The target is region 4 of Sigma-70.

Target sequence: MSDNNYRKTEGILYNYIDIKTEIKNTEIDIQELKAEYEGVSGISYEERSTPTNKFNSSVENELLRKENLIKKLIREKDSKQRLINKIDNALEPLDEIERKIIEYRCIRGYGWTKVGVMLNMDGDYCGRIKRKVINKIAPNIWIKEKFID

Starting minibinder sequence: NELEEALRRLRRSLSKLSPEERRRARGRYYAKTFFILEFLSEDGGEDGEEELREILRLLEVFEDDDD

Modelled complex:
Amino acid sequence: MSDNNYRKTEGILYNYIDIKTEIKNTEIDIQELKAEYEGVSGISYEERSTPTNKFNSSVENELLRKENLIKKLIREKDSKQRLINKIDNALEPLDEIERKIIEYRCIRGYGWTKVGVMLNMDGDYCGRIKRKVINKIAPNIWIKEKFID
Amino acid sequence: NELEEALRRLRRSLSKLSPEERRRARGRYYAKTFFILEFLSEDGGEDGEEELREILRLLEVFEDDDD
């Protein structure tokens, strides 16, 4: 099992809340840019009938810039959402202890001593469970690209 | 020389972080490799490949931070 896949899974879990927040904020940014884009498009139609080449070129550049930014933000948001969905699916079959260890350690960021106290378990043993869980779920998240050949 | 100086500055910055902050930072760099691969074909690939290589070298700074 790839060490990189373990570390990627671990890292996404440590940043789970932040990534979800980024998805929400990016959706807001997309909606705001779409509203601005439609306003500029309306102006562009009226200004095309004027004999000013500099204004028309400036409006066209702004439309292209906004359209490209919107597309980029949509792709970034969708990529993050797909990753979060894969994480959620991978966590679904975990038993209660496994899920609590991931929640307390990776998502909430508690130290192993605190995780152990909260679960009435040895902290080092909780750490071993966390490593086993991540090794178990990582192959289900990170698909090999053998089908690209 | 320039890369070694950049890595040394990064190590100093990271030494000021709590263990939890370091784990999140490391995870953020790993997450970037995934997002870069998702977008690699859109921009011709060369800028994305160089960024990926830089991130992988930066990740070596975290080698002793295993959890």
């Amino acid at each position: 099992m790839s060490d990189n896949n373990y570390r990627k899974t671990e890292g996404i879990l440590y940043n789970y809340i932040d990534i979800k927040t980024e998805i929400k904020n990016t959706e807001i940014d997309i909606q705001e840019l779409k509203a601005e884009y439609e306003g500029v498009s309306g102006i562009s139609y009226e200004e095309r009938s004027t004999p000013t080449n500099k204004f028309n070129s400036s409006v066209e550049n702004e439309l292209l810039r906004k359209e490209n930014l919107i597309k980029k933000l949509i792709r970034e948001k969708d990529s993050k959402q797909r990753l979060i969905n894969k994480i959620d699916n991978a966590l679904e079959p975990l038993d209660e202890i496994e899920r609590k260890i991931i929640e307390y350690r990776c998502i909430r960021g508690y130290g192993w001593t605190k995780v152990g106290v909260m679960l009435n378990m040895d902290g080092d043993y909780c750490g071993r469970i966390k490593r086993k869980v991540i090794n178990k779920i990582a192959p289900n998240i990170w698909i090999k690209e053998k089908f690209i050949d | 020389n320039e890369l070694e100086e950049a890595l040394r500055r990064l190590r100093r910055s990271l030494s000021k972080l709590s263990p939890e902050e370091r784990r999140r930072a490391r995870g953020r760099y790993y997450a970037k490799t995934f997002f870069i691969l998702e977008f690699l074909s859109e921009d011709g690939g060369e800028d994305g490949e160089e960024e990926l290589r830089e991130i992988l070298r930066l990740l070596e700074v975290f080698e002793d931070d295993d959890d």

All structures and binding effects here are computed, and only experiments could confirm them.

What do the binder mutations R23V and R26K do? R23 rests on target Y14 near R105, and R26 lies against target R7, so both face like charges. Predicted affinity is about unchanged, and the starting design remains the baseline. The binder shifts, with V23 meeting target E10 and Y14 and K26 making no lasting contact. Gains and losses elsewhere may cancel out.

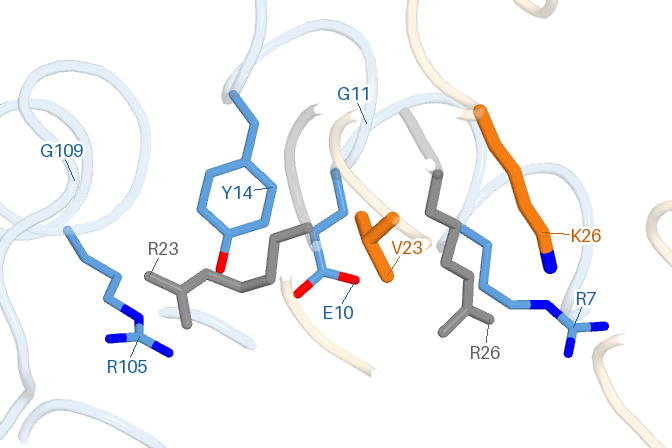
R23V and R26K near target R7, E10 and Y14, with old side chains gray, new ones orange and target residues blue. Throughout, dashed lines are the polar contacts of just the one model drawn; a bond that most other predictions lack is treated as absent in the text.

How about E38Q with D67H? Binder E38 forms a salt bridge with target R82, while D67 pairs with target R105 and K130 and hydrogen-bonds to Y14. This variant is predicted to bind worse and is dropped. Its placement is uncertain, but losing acids that face positive charges is a plausible cost.

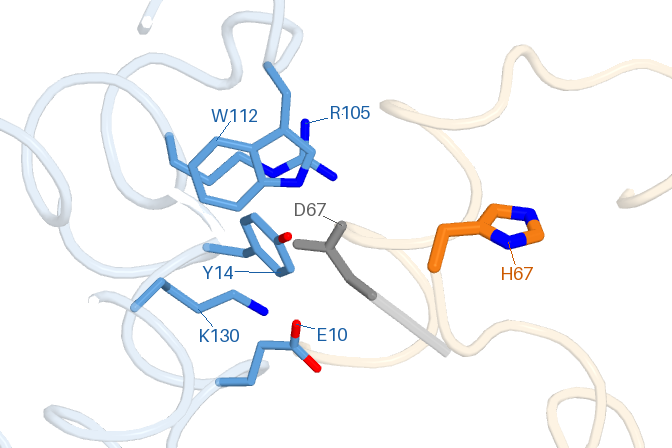
D67H near target Y14, R105 and K130.

What if R28S replaces a salt bridge to target E22, and F39K replaces a ring lying against target R75 and E76? Predicted binding holds roughly level, so the baseline stays. The variant cannot be placed reliably, leaving this tolerance unexplained.

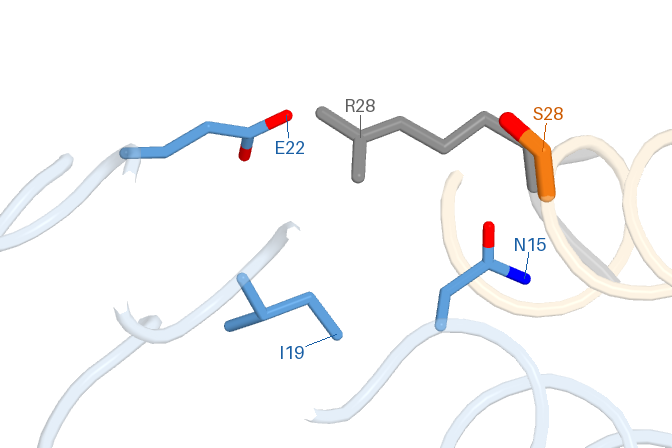
R28S near target N15, I19 and E22.

What comes of moving a hydroxyl between rings with Y30F and F34Y? Binder Y30 lies along target R7 and K8, and F34 sits on the target's hydrophobic L83 and W142. The variant underperforms in silico and is set aside. Its binding geometry is unclear, and either mutation could be responsible.

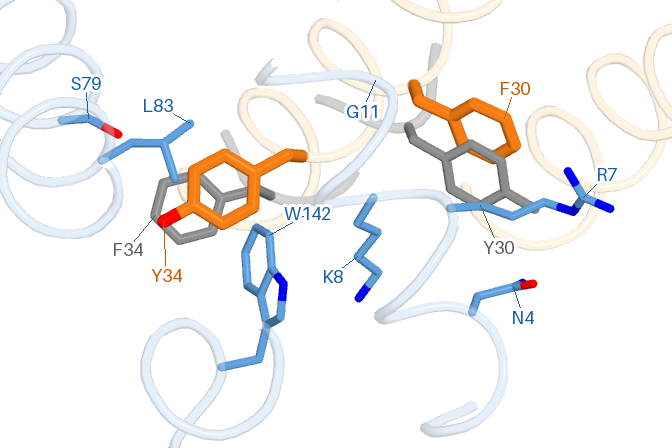
Y30F and F34Y near target R7, K8, L83 and W142.

How do E20R and R26I fare? Binder E20 touches target G109, and R26 leans on target R7. Predicted affinity falls, and neither is kept. No dependable structure emerges, though an arginine at binder position 20 might be repelled by nearby target R108.

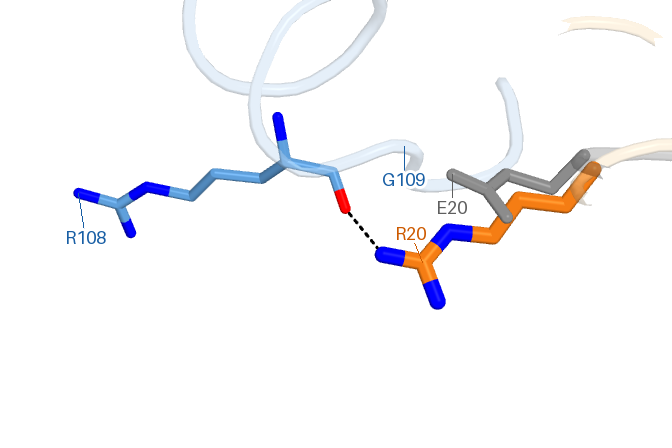
E20R near target R108 and G109.

What happens with R24N, R28Y and E38L together? The old residues form salt bridges with target D18, E22 and R82, respectively, and R24 also contacts target Y14 and N15. The result is a poorer predicted binder and is discarded. Its contacts are unresolved, but neutral side chains cannot preserve those charge pairs, which may explain the decline.

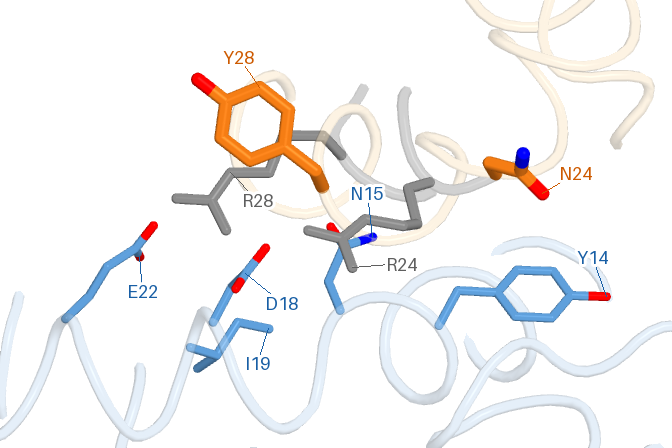
R24N and R28Y, overlaid on the baseline pose, near target N15, D18 and E22.

And R24L with F35Q? Binder R24 engages target Y14, N15 and D18, while F35 covers target S79, K80 and L83. The pair is predicted to diminish binding, so the baseline stands. With no trustworthy pose, the reason is a guess: leucine cannot pair with the target's acid, and glutamine offers less hydrophobic surface.

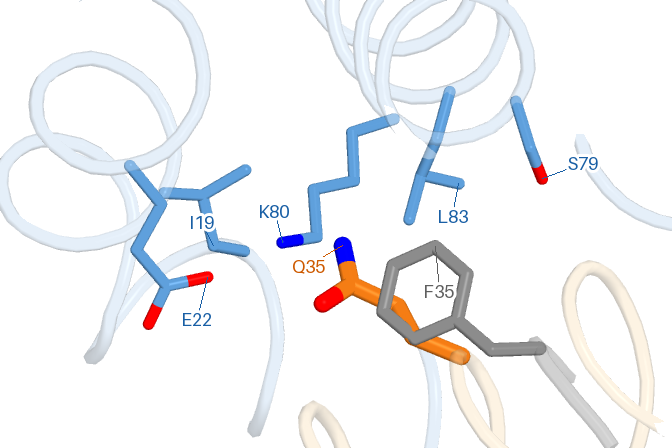
F35Q near target S79, K80 and L83.

Does combining R24K with L56Y change anything? R24 holds the salt bridge to target D18, and L56, on the binder's third helix, has no stable target contact. Predicted affinity rises, making this the new baseline. K24 keeps the bridge, the packing against target Y14 and a backbone hydrogen bond with N15. Y56 grazes target M1, S2, K8 and E145. Retaining the charge while adding a little surface may help, though neither mutation is tested alone.

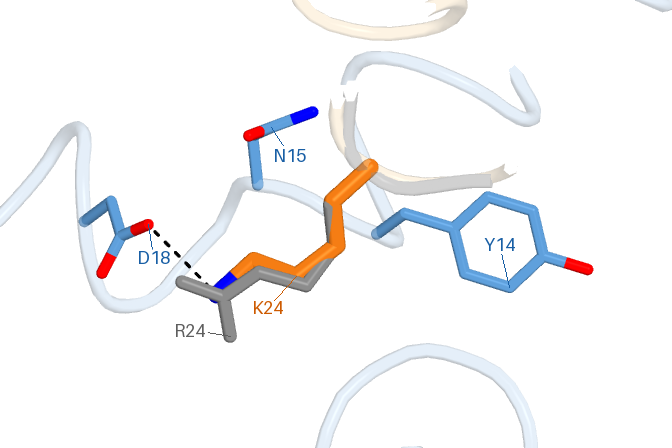
R24K near target Y14, N15 and D18.

What is the effect of Y30R and T33S? Binder Y30 rests against target R7 and K8, and T33 just brushes that same lysine. The variant is predicted to bind far worse and is rejected. Its pose is uncertain, but an arginine beside the target's positive side chains could well be repelled.

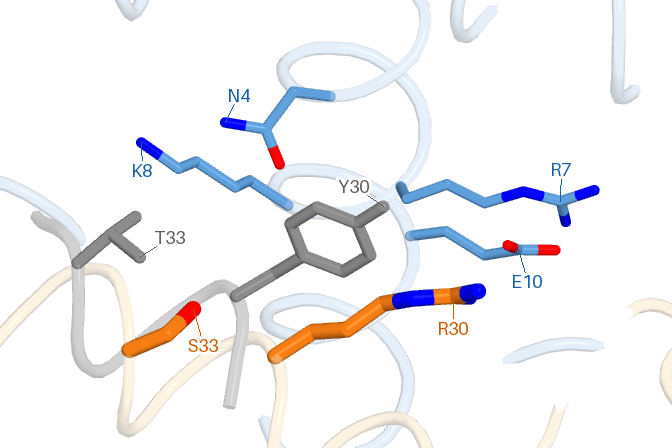
Y30R and T33S near target N4, R7 and K8.

How does the binder respond to G27S and F34S? G27 lightly touches target G11 and N15, and F34 covers target L83 and W142. Predicted affinity falls sharply, leaving the baseline in place. There is no reliable structure, but serine may leave the hydrophobic patch bare at binder position 34, crowd the interface at 27, or both.

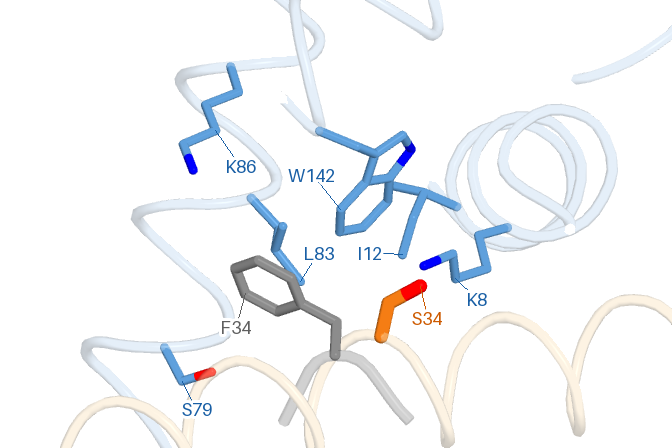
F34S near target L83, K86 and W142.

What about E20M, R23E and R28Y? Binder E20 touches target G109, R23 sits on target Y14 near R105, and R28 pairs with target E22 close to K80. This variant outperforms the baseline in silico and replaces it. In a shifted pose, M20 spreads across target Y14, R105 and G109, and E23 forms a salt bridge with target R7, despite nearby E10. These gains may outweigh the salt bridges lost by binder R26, D67 and position 28, where tyrosine only skims target N15.

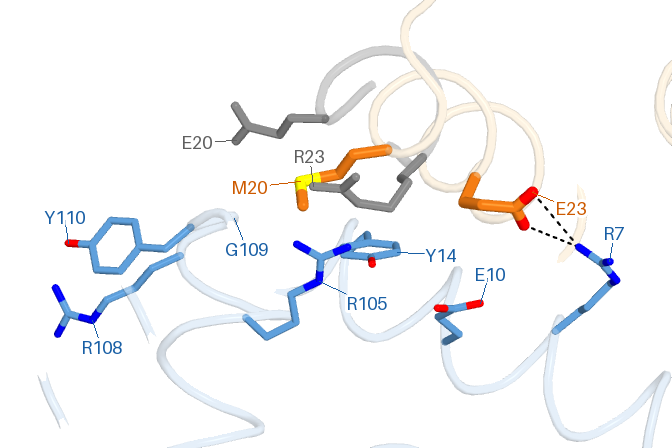
E20M and R23E near target R7, Y14, R105 and G109.

Where do R26K and F39N lead? Binder R26 lies against target R7, and F39 against target R75. The variant is a far poorer predicted binder and is not kept. K26 loses its packing but stays near the like charge, while N39 trades its packing for a hydrogen bond to target S79. Binder F34 and L37 also lose contacts. Reduced packing may matter, but R26K and F39K each appear in earlier neutral variants, so the cost seems to depend on context or on asparagine itself.

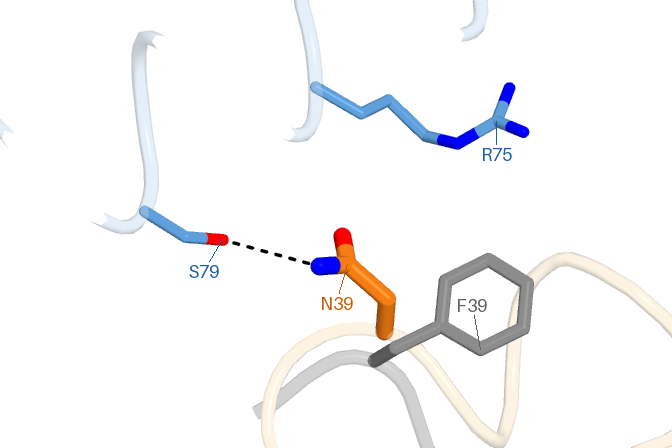
F39N near target R75 and S79.

What do R26F and Y30E bring? Both old residues touch target R7, and Y30 also contacts target K8 and hydrogen-bonds to N4. The mutations are predicted to diminish binding greatly and are dropped. The new contacts are unknown. Glutamate should suit the positive neighbors, so the loss hints that tyrosine's shape matters more than charge here, though R26F may contribute.

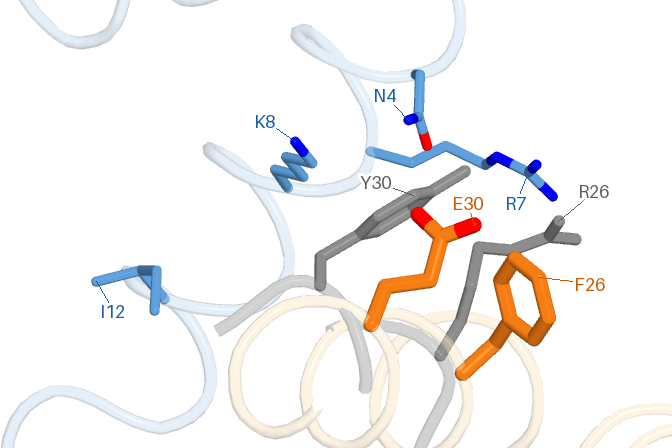
R26F and Y30E near target N4, R7 and K8.

How does F34Y do alongside F35I? Binder F34 touches target L83, K86 and W142, and F35 meets target S79, K80 and L83. The variant is predicted to bind better and becomes the baseline. Y34 keeps the hydrophobic contacts and adds a hydrogen bond to target K86, while I35 stays against target S79 and K80. Tyrosine seems suited to this greasy patch with a polar rim, so its earlier poor showing may reflect Y30F or the different baseline.

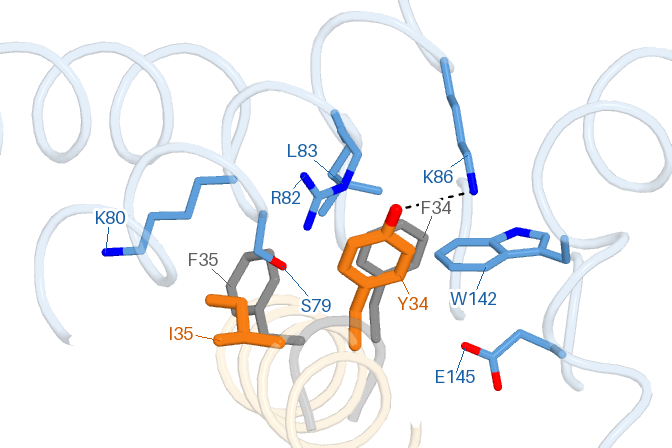
F34Y and F35I near target S79, K80, L83, K86 and W142.

What follows from R8E and the reversion Y28R? R8, on the binder's first helix, makes no persistent target contact, and Y28 grazes target N15. Together they are predicted to boost binding, and both carry forward. R28 regains its salt bridge to target E22, the likelier explanation. E8 still makes no lasting contact, though its charge could act at a distance.

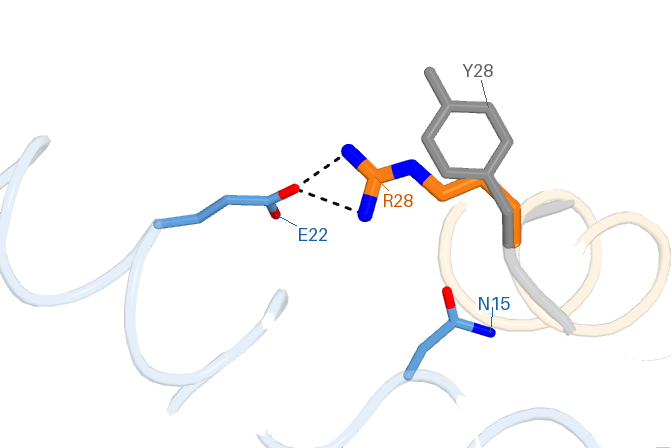
Y28R near target N15 and E22.

What do L37R and E38D change? Binder L37 rests on target E145, while E38 hydrogen-bonds to target S79 and pairs with R82. Predicted affinity rises, and both are kept. R37 reaches target D149 to form a salt bridge, the shorter D38 preserves the old interactions, and binder Y30 gains contact with target D3. Adding a charge pair while keeping its neighbor probably helps.

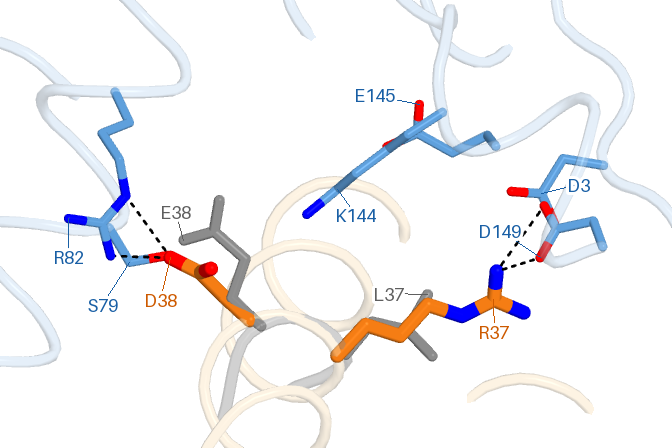
L37R and E38D near target S79, R82, E145 and D149.

That variant is the best overall, with a confidently modelled interface and far better predicted binding than the start: NELEEALERLRRSLSKLSPMEREKARGRYYAKTYIIRDFLSEDGGEDGEEELREIYRLLEVFEDDDD

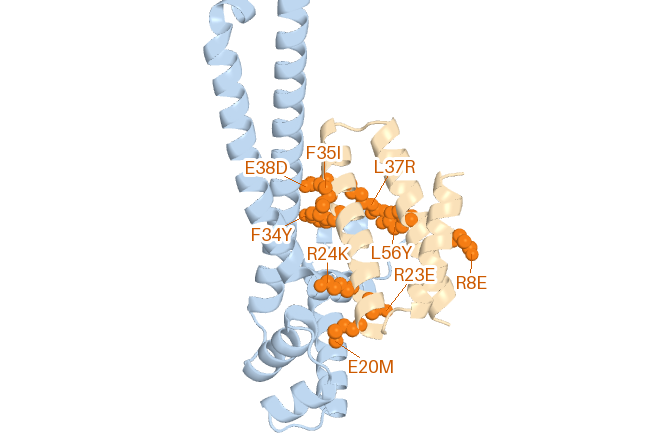
The final complex, with the target pale blue, the binder pale orange and side chains that differ from the start as orange spheres.

The predictions favor a binder whose second helix carries the interface, mixing nonpolar packing with matched charges. The packing comes from methionine at 20 against target Y14, tyrosine at 30 along target R7 and K8, an aromatic at 34 over target L83 and W142, and hydrophobic side chains at 35 and 39. Positive residues at binder positions 24, 28 and 37 meet target D18, E22 and D149, while acids at 23 and 38 meet target R7 and R82.

The predictions disfavor replacing binder Y30, putting small or polar nonaromatic residues at 34 or 35, and neutralizing 24 or 38. Positions 28 and 39 tolerate change in some settings only. Because every variant combines mutations, each of these single-position preferences remains an inference.